Substitutions in an antibody against a death-on-curing family toxin

The target is a type II toxin-antitoxin system death-on-curing family toxin from Staphylococcaceae, possibly just one domain of it.

Target sequence: MTIESPKQEVYGRELYPTLKLKAANLYRNIIIKHIFFNGNKRTAVNALYVFLRLNGVTLTVGPDEFTEYTVRVATDKIEEKEIAEWLALHTKCTD

Starting antibody Fv, with heavy (HC) and light (LC) chains each numbered sequentially: VH: EVQLQESGPGLVKPSETLSLTCTVSGDVGRYYHYNWIRQPPGRALEWMGYIYYSGTTSYSLSLRSRITISRDTSKNQYSLRLSSVTAADTAMYYCALAPAGRDRKFYWGQGTTVTVSS VL: DIVLTQSPSSLSASVGDRVTITCRASESLSGFGENFLHWFQQKPGKAPKLLIYLADNLQSGVPSRFSGSGSGTDFTLTISSLQPEDFATYYCQQSYSNLVTFGQGTKLEIK

Predicted starting complex, target first:
């Protein structure tokens, strides 16, 4: 399992010191910028999955529930910190 | 400590509506499915449906035309209504809280028996 | 509806035996690198208890003699050395779909 430890941040540099915050940022940006692609929600799901897997983390939520959550992120404009919190409860380290 | 308690009539007449309430003591946080699961005497577990913390519901296909699950978050309760019951609906009824994903506890009520009989 | 078929429907075994129960799904339960199949134990008169989640992960507090394996449509629960307290009915359950289903159960009796 590889989880990037939080780092002390020099003022103004990195706002996402943990893997879950980086994953939430990536995922949310794809969802919110839906004006560029049909199927932005599907693209966001796949990108999140790939990012997590490359870092030794898998999703523990089934496909139907994950799709429903992705729709809610888009409609409710769920913020990155809340998405990171959700990820903490819906992921596990592989092995 | 989270505890679940089923309540409601133990005897329901055929063609009437079965109505149960599950009272949840304590706080499980977000991202739980609030389930109803039943088990006829000597038979397998049957998932009936859930309500998600967001208010979204999902119902088994066999019961979809007769079932409603609703939640009163102010009372920390959720309920089951099953209309037009027959003897085939005689069962032990469980309420259960299942987390999405894993690493959090499942919570089960002790169950309440409902008999459908004249 | 995803149908889960367990095999056998019942079996008898002696203390110390290795026991294997199977669950076959009517469609794949694989998603996002995980398999959304779970195993429950139910003793008479009690609510079910989770044993194994996501096919092969042991739930906290469950004895290590229990293990799960499989992927896609074919899954197995194994008890490596049967104990008297393992007399129970075992169910598989899938959460791949928001239409949740259970298998029909496997009753395990101790000889």
């Amino acid at each position: 399992m590889t989880i990037e430890s939080p780092k002390q941040e020099v003022y103004g540099r990195e706002l996402y010191p943990t893997l879950k915050l980086k994953a939430a940022n990536l995922y949310r940006n794809i969802i919110i910028k839906h004006i560029f692609f049909n199927g932005n929600k599907r693209t966001a799901v796949n990108a999140l999955y790939v990012f997590l897997r490359l870092n030794g983390v898998t999703l523990t939520v089934g496909p139907d529930e994950f799709t429903e959550y992705t729709v809610r992120v888009a409609t409710d404009k769920i913020e990155e910190k809340e998405i990171a919190e959700w990820l903490a409860l819906h992921t596990k380290c592989t092995d | 400590e989270v505890q679940l308690q089923e309540s409601g009539p133990g005897l329901v007449k055929p063609s009437e509506t079965l109505s149960l309430t599950c009272t949840v003591s304590g706080d499980v946080g977000r991202y739980y499915h609030y389930n109803w699961i039943r088990q006829p005497p000597g038979r397998a577990l049957e998932w009936m449906g859930y309500i998600y913390y967001s208010g979204t519901t999902s119902y088994s296909l066999s019961l979809r035309s007769r079932i409603t699950i609703s939640r009163d978050t102010s009372k920390n309760q959720y309920s089951l209504r099953l209309s037009s019951v027959t003897a085939a609906d005689t069962a032990m009824y469980y309420c259960a809280l299942a987390p999405a994903g894993r690493d959090r506890k499942f919570y089960w009520g002790q169950g309440t028996t409902v008999t459908v009989s004249s | 509806d995803i149908v889960l078929t367990q095999s056998p429907s019942s079996l008898s075994a002696s203390v110390g035996d290795r026991v294997t129960i199977t669950c076959r799904a009517s469609e794949s339960l694989s998603g996002f690198g995980e398999n959304f199949l779970h195993w429950f134990q139910q003793k008479p008169g009690k609510a079910p208890k989770l044993l194994i989640y996501l096919a092969d992960n042991l739930q906290s507090g469950v004895p290590s003699r229990f293990s799960g394996s499989g992927s896609g449509t074919d899954f197995t629960l194994t008890i490596s050395s049967l104990q008297p307290e393992d007399f129970a009915t075992y169910y598989c359950q899938q959460s791949y779909s928001n239409l949740v289903t259970f298998g029909q159960g496997t009753k395990l009796e101790i000889k």

Every structure and binding effect described here is a computational prediction, not a measurement.

1. Q: What happens with Y to N at HC position 31 (CDR-H1), L to T at LC position 54 (CDR-L2) and S to H at LC position 97 (CDR-L3)? A: The variant is predicted to bind far worse than the starting design, which remains the current lead. HC Y31 rested on target W86, L89 and H90, LC L54 lay against target T60 and K92, and LC S97 only grazed target D64. The variant has no reliable modelled pose. Lost packing is a plausible cause, but no single substitution can be blamed.

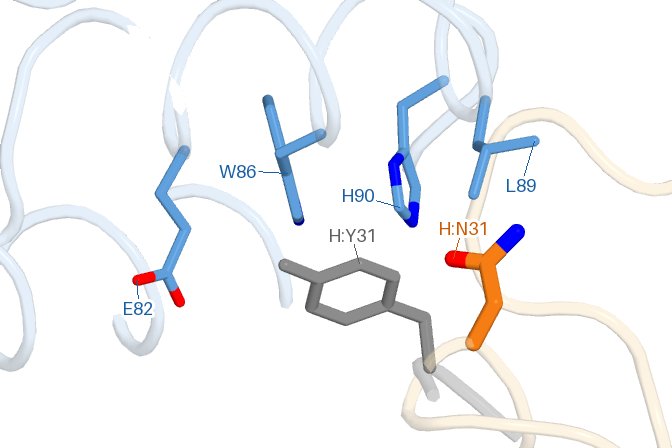
Y to N at HC position 31, laid onto the starting pose near target E82, W86, L89 and H90, with the old side chain gray, the new one orange and the target's residues blue. These views use one predicted model apiece and draw its polar contacts as dashes; a bond that most other predictions lack is treated as absent in the text.

2. Q: What does T to S at HC position 56, in CDR-H2, do? A: Predicted binding is about the same, and the substitution is not kept. Both residues only brush target E68. Serine keeps the hydroxyl and drops a methyl group that seems to do little here.

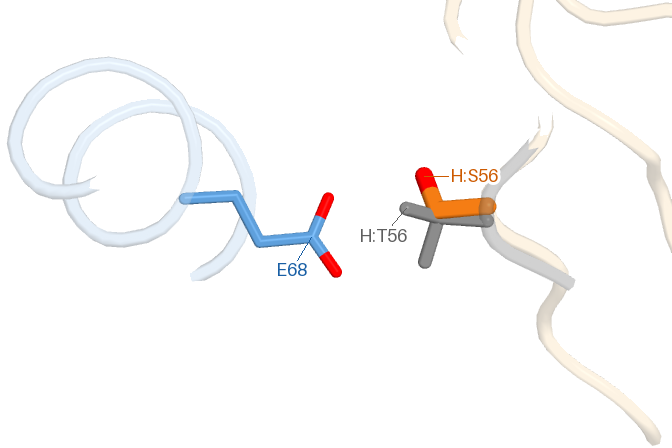
T to S at HC position 56, beside target E68.

3. Q: How does F to Y at LC position 32, in CDR-L1, fare? A: It is predicted to bind better and becomes the current lead. The phenylalanine sat in a largely hydrophobic patch formed by target V45, Y49, L59, P63 and F66. Tyrosine keeps an aromatic ring there, though in this model it loses touch with L59. Packing of HC Y52 on target E65 and HC S54 on target R72 also drops away. The added hydroxyl makes no evident hydrogen bond, so the contacts leave the gain unexplained.

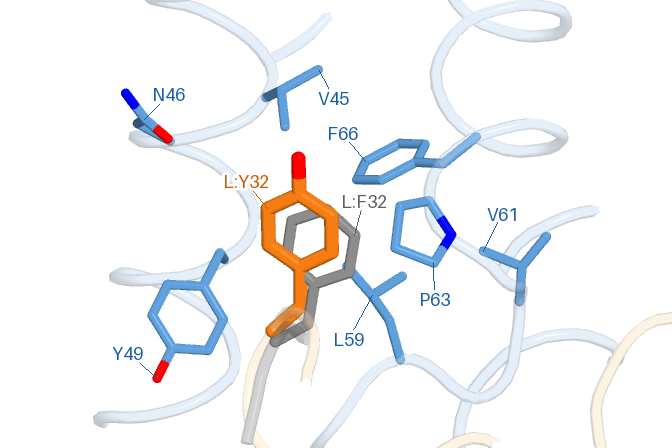
F to Y at LC position 32, among target V45, Y49, L59, P63 and F66.

4. Q: And P to N at HC position 99, in CDR-H3? A: This variant is predicted to bind better, so it takes over as the current lead, carrying LC Y32 with it. Neither residue holds a steady contact with the target. Elsewhere, HC H33 now packs against target E65, and HC Y52 against target E65 and E68. Proline restricts the backbone, so replacing it may let the neighbouring loops settle more closely on this acidic helix.

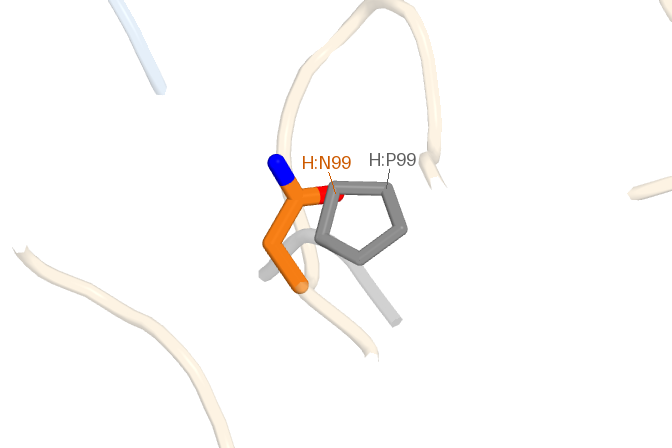
P to N at HC position 99, with no target residue close enough to be drawn.

5. Q: What comes of A to S at HC position 100, in CDR-H3? A: Binding is predicted to be essentially unchanged, and the current lead stays. The alanine hydrogen-bonds through its backbone to target T60 and leans on target V61. Serine does both and adds a hydrogen bond to target E65. That bond may merely repay the cost of taking polar groups out of water.

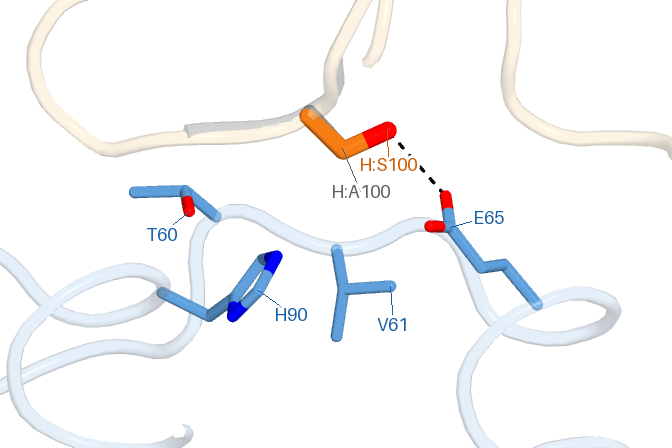
A to S at HC position 100, near target T60, V61, E65 and H90.

6. Q: What about S to T at LC position 97, in CDR-L3? A: The prediction shows no real change in binding, so serine stays. In the current lead, LC S97 hydrogen-bonds to target D64, while threonine makes only glancing contact. The bond appears to be dispensable.

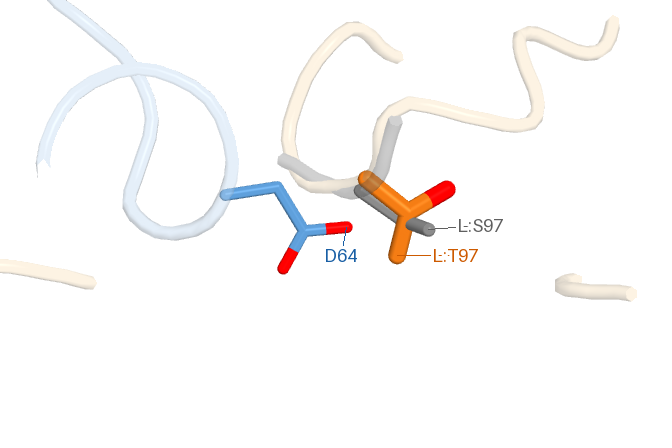
S to T at LC position 97, beside target D64.

7. Q: What is the effect of E to N at LC position 34, in CDR-L1? A: It is predicted to bind about as well as the current lead and is not adopted. The glutamate packs against and hydrogen-bonds to target T58, and forms a salt bridge with target K92. The shorter, neutral asparagine keeps the T58 hydrogen bond but exchanges the salt bridge for a bond to the backbone of target L59. HC R104 also loses its bond to the target T60 backbone. The trade looks even, suggesting that this position needs no charge.

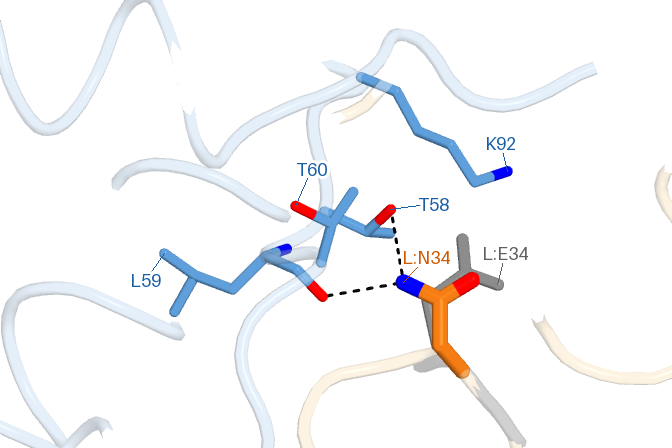
E to N at LC position 34, near target T58, L59, T60 and K92.

8. Q: Where does Y to F at HC position 32, in CDR-H1, take the design? A: Predicted binding holds level, and the current lead is unchanged. Neither ring makes lasting contact with the target, so the lost hydroxyl had no apparent job at the interface.

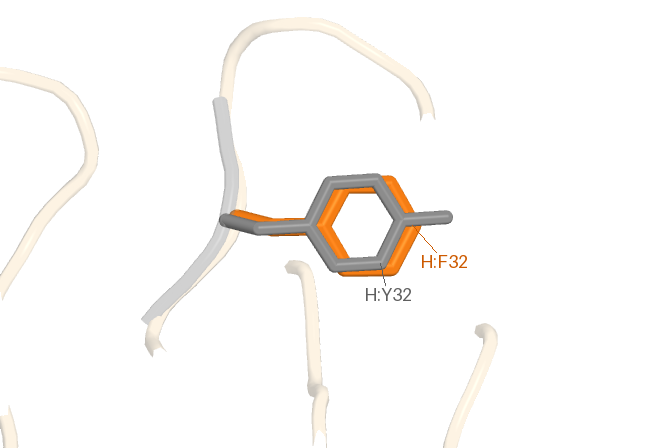
Y to F at HC position 32, with no target residue within drawing range.

9. Q: How does Y to V at LC position 96, in CDR-L3, turn out? A: The two versions are predicted to bind much alike, and tyrosine is retained. Valine packs against target P63 as the tyrosine did, so a modest nonpolar surface seems sufficient. The neighbouring LC S97 loses its hydrogen bond to target D64, again at no evident cost.

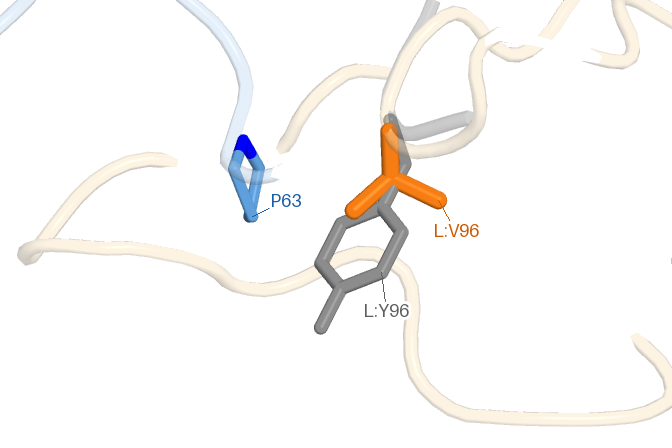
Y to V at LC position 96, beside target P63.

10. Q: What does F to R at LC position 36, in CDR-L1, bring? A: The variant is predicted to bind far worse and is dropped. The phenylalanine lies across target T60, V61, G62 and P63, where a loop runs into a helix. Arginine hydrogen-bonds to the backbone of target L59, T60 and V61, but keeps the packing only at G62, and the bond from LC S97 to target D64 disappears. The new bonds probably cannot make up for losing a close-fitting ring and bringing a charge against this uncharged stretch.

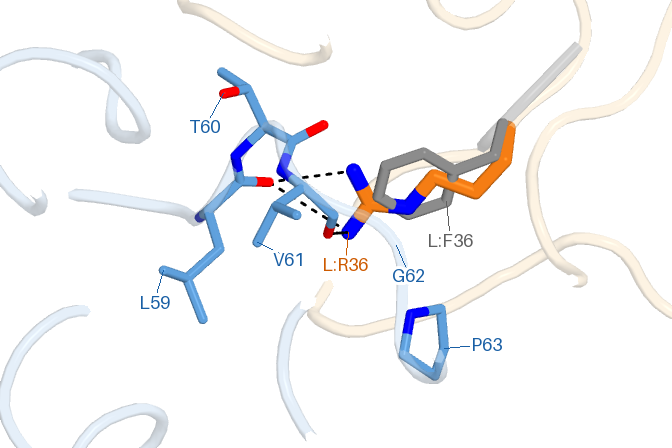
F to R at LC position 36, along target L59, T60, V61, G62 and P63.

11. Q: What does T to S at HC position 56 do in the current lead? A: Again, predicted binding is about the same, and threonine stays. By now HC T56 both packs against and hydrogen-bonds to target E68, and serine keeps just the bond. HC S54 loses its own bond to E68, LC Y32 loses packing on target L59, and HC R30 comes near the like-charged target R72. Together these shifts appear to matter little.

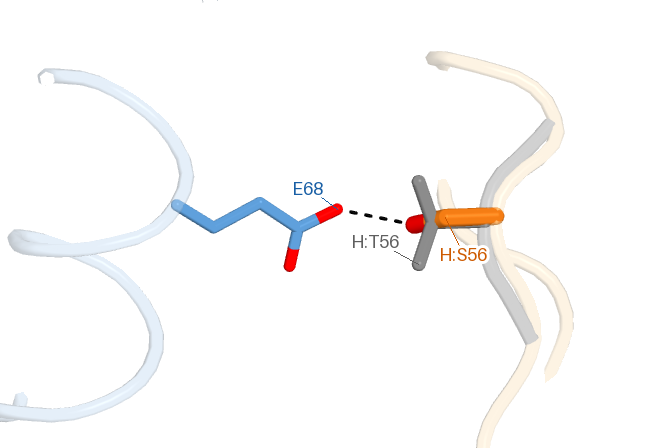
T to S at HC position 56, next to target E68.

12. Q: And G to S at HC position 101, in CDR-H3? A: It makes little difference to predicted binding and is not carried forward. Glycine and serine both just skim target T60, L89 and H90, while the variant loses the bond from HC R104 to the T60 backbone. There seems to be room for a small side chain, but serine finds no partner.

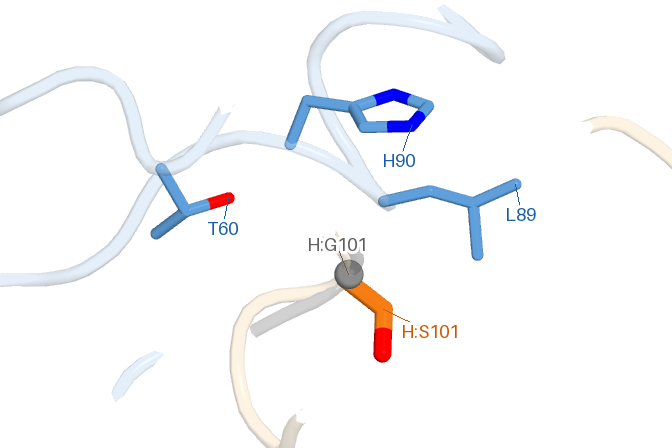
G to S at HC position 101, near target T60, L89 and H90.

13. Q: What follows from T to S at HC position 56, F to Y at HC position 106 (CDR-H3) and E to Q at LC position 34? A: The combination is predicted to bind on a par with the current lead, which stays. HC S56 keeps the hydrogen bond to target E68, and HC position 106 has no steady target contact with either ring. LC Q34 still packs on target T58 but lacks both the hydrogen bond to it and the salt bridge to target K92. The backbone of LC Y32 picks up a bond to T58, which may compensate.

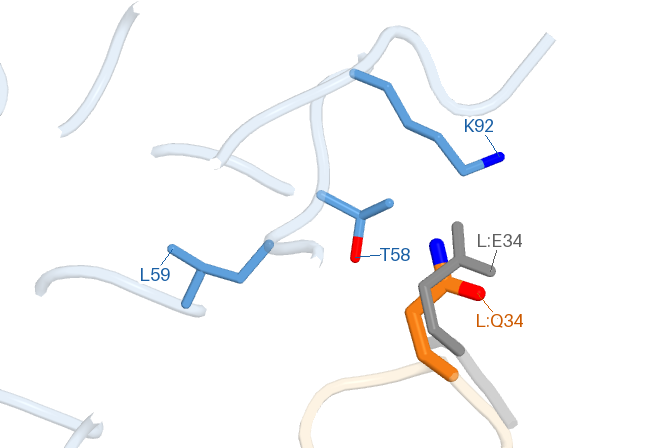
E to Q at LC position 34, near target T58, L59 and K92.

14. Q: What happens with A to T at HC position 100, Y to F at LC position 32 and F to W at LC position 36? A: This set is predicted to bind far worse, and none of it is kept. HC T100 hydrogen-bonds to target E65 and H90 but gives up the backbone bond to target T60 and the packing on V61. LC F32 stays in its hydrophobic patch, and LC W36 covers the same target residues as phenylalanine did. Some contacts form elsewhere, while HC Y52 loses its packing on target E65 and E68. The reversal at LC position 32 undoes step 3, and the bulkier residues may shift the fit, but their shares cannot be separated.

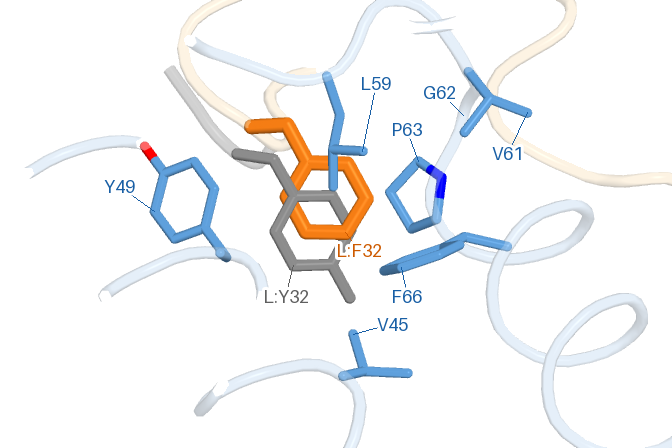
Y to F at LC position 32, among target V45, Y49, L59, P63 and F66.

15. Q: How does L to N at LC position 54, in CDR-L2, fare? A: Predicted binding is worse, so leucine stays. It packs against target T60, which asparagine hardly reaches. LC Y32 gains a backbone bond to target T58, but hydrogen bonds are lost from LC E34 to T58, HC R104 to the T60 backbone and HC S54 to target E68. Leucine's nonpolar bulk probably helps seat the antibody, which would also fit the result with threonine in step 1.

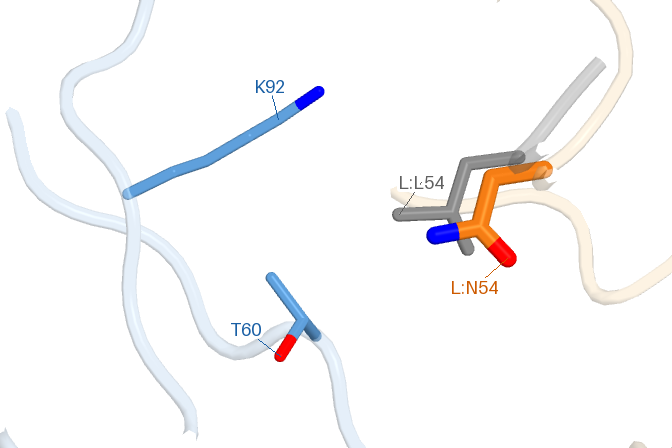
L to N at LC position 54, near target T60 and K92.

16. Q: What comes of Y to F at HC position 31, R to M at HC position 102 (CDR-H3) and E to D at LC position 34? A: The variant is predicted to bind far worse and is set aside. HC F31 keeps the packing on target W86, L89 and H90 and adds E85, with which HC R30 gains a salt bridge. HC R102 had a backbone-to-backbone hydrogen bond with target L89, whereas methionine only grazes that area. LC D34 keeps the bond to target T58 but loses the K92 salt bridge, and HC S54 and T56 both lose their bonds to target E68. The lost L89 bond is one suspect, though this step isolates no cause.

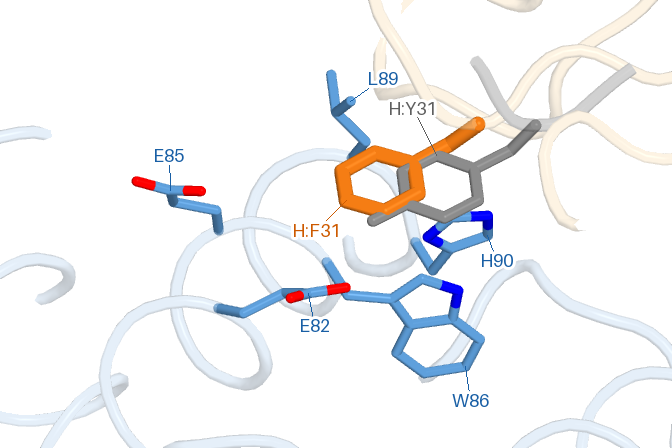
Y to F at HC position 31, near target E82, E85, W86, L89 and H90.

17. Q: What about A to S at HC position 100, G to A at LC position 31 (CDR-L1) and E to N at LC position 34? A: Together they are predicted to bind better, and all three enter the current lead. HC S100 keeps the backbone bond to target T60 and bonds to target E65, though it no longer packs on V61. LC A31 packs against target P63, which glycine only brushed, while LC F36 loses that contact. LC N34 trades the K92 salt bridge for bonding to the target L59 backbone, keeping the bond to T58, and LC Y32 also pairs backbones with L59. The serine and asparagine each changed little alone, so the gain could come from the alanine or from the combination.

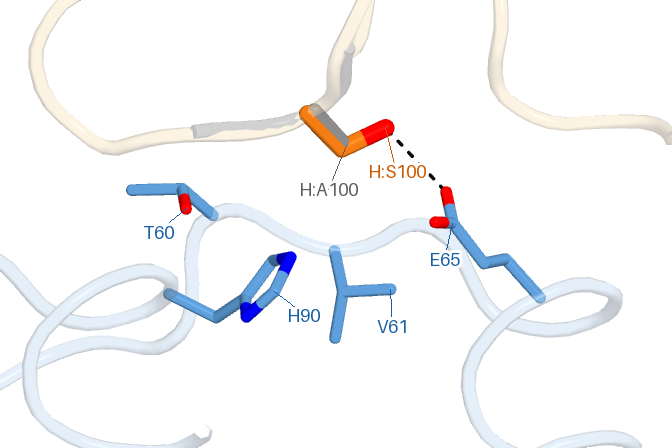
A to S at HC position 100, with target T60, V61, E65 and H90.

18. Q: What does N to Y at LC position 34 do? A: It is predicted to bind worse, and asparagine stays. Tyrosine packs along target T58, L59 and T60 but loses the hydrogen bonds to T58 and the L59 backbone. LC Y32 also loses its backbone pairing with L59 and its packing on target V45, although it gains a bond to T58 and HC R104 regains one to T60. The large ring probably disturbs how CDR-L1 sits against this strand.

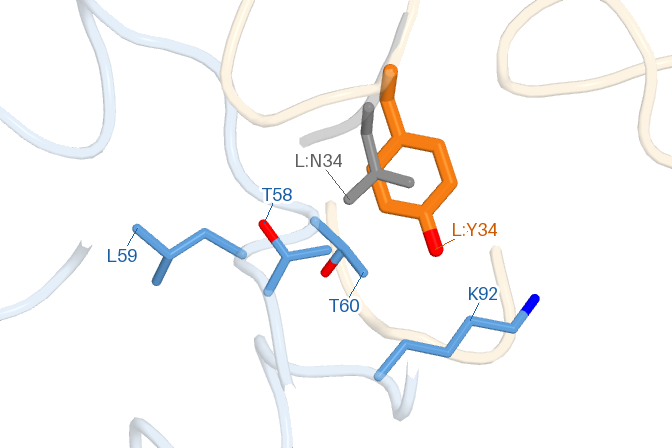
N to Y at LC position 34, along target T58, L59, T60 and K92.

The best design overall comes from step 17. It has a confidently modelled interface and is predicted to bind far better than the start. It carries P to N at position 99 and A to S at position 100 in the HC, plus G to A at position 31, F to Y at position 32 and E to N at position 34 in the LC.

Final sequence: VH: EVQLQESGPGLVKPSETLSLTCTVSGDVGRYYHYNWIRQPPGRALEWMGYIYYSGTTSYSLSLRSRITISRDTSKNQYSLRLSSVTAADTAMYYCALANSGRDRKFYWGQGTTVTVSS VL: DIVLTQSPSSLSASVGDRVTITCRASESLSAYGNNFLHWFQQKPGKAPKLLIYLADNLQSGVPSRFSGSGSGTDFTLTISSLQPEDFATYYCQQSYSNLVTFGQGTKLEIK

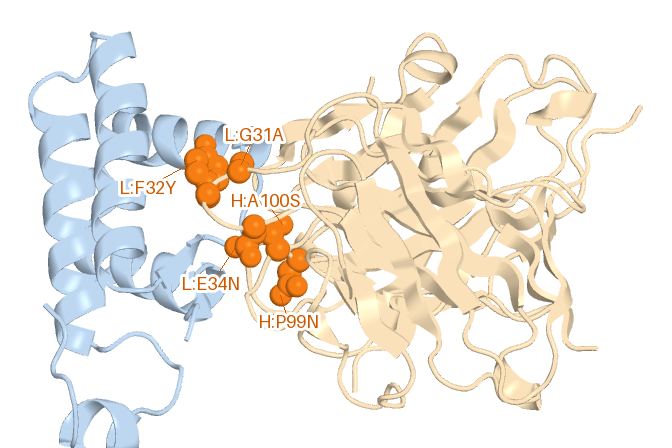
The final complex, with the target pale blue, the binder pale orange and the side chains that differ from the start as orange spheres.

So what does this target want from a binder? The predictions favor close nonpolar packing from the LC: tyrosine at position 32 in the patch of target V45, Y49, L59, P63 and F66, phenylalanine at position 36 over the target T60 to G62 loop, and leucine at position 54 against T60. Along the strand at target T58 and L59, they accept glutamate or a neutral amide at LC position 34, with no need for its K92 salt bridge. The best model combines asparagine there with alanine at LC position 31 and serine at HC position 100.

On the HC, the predictions favor asparagine over proline at position 99. The best model also sets Y52, Y53, S54 and T56, all bearing hydroxyls, against the charged helix face of target E65, E68 and R72. It retains HC R30 paired with target E82, HC Y31 on target W86, L89 and H90, and HC R102 bonded to the L89 backbone, although none of these was tested alone.

The predictions argue against arginine at LC position 36, a small polar residue at LC position 54 and a bulky ring at LC position 34. They are largely indifferent to the substitutions tried at HC positions 32, 56 and 101 and, singly, at LC positions 96 and 97, and they give little reason to sacrifice good packing for extra hydrogen bonds.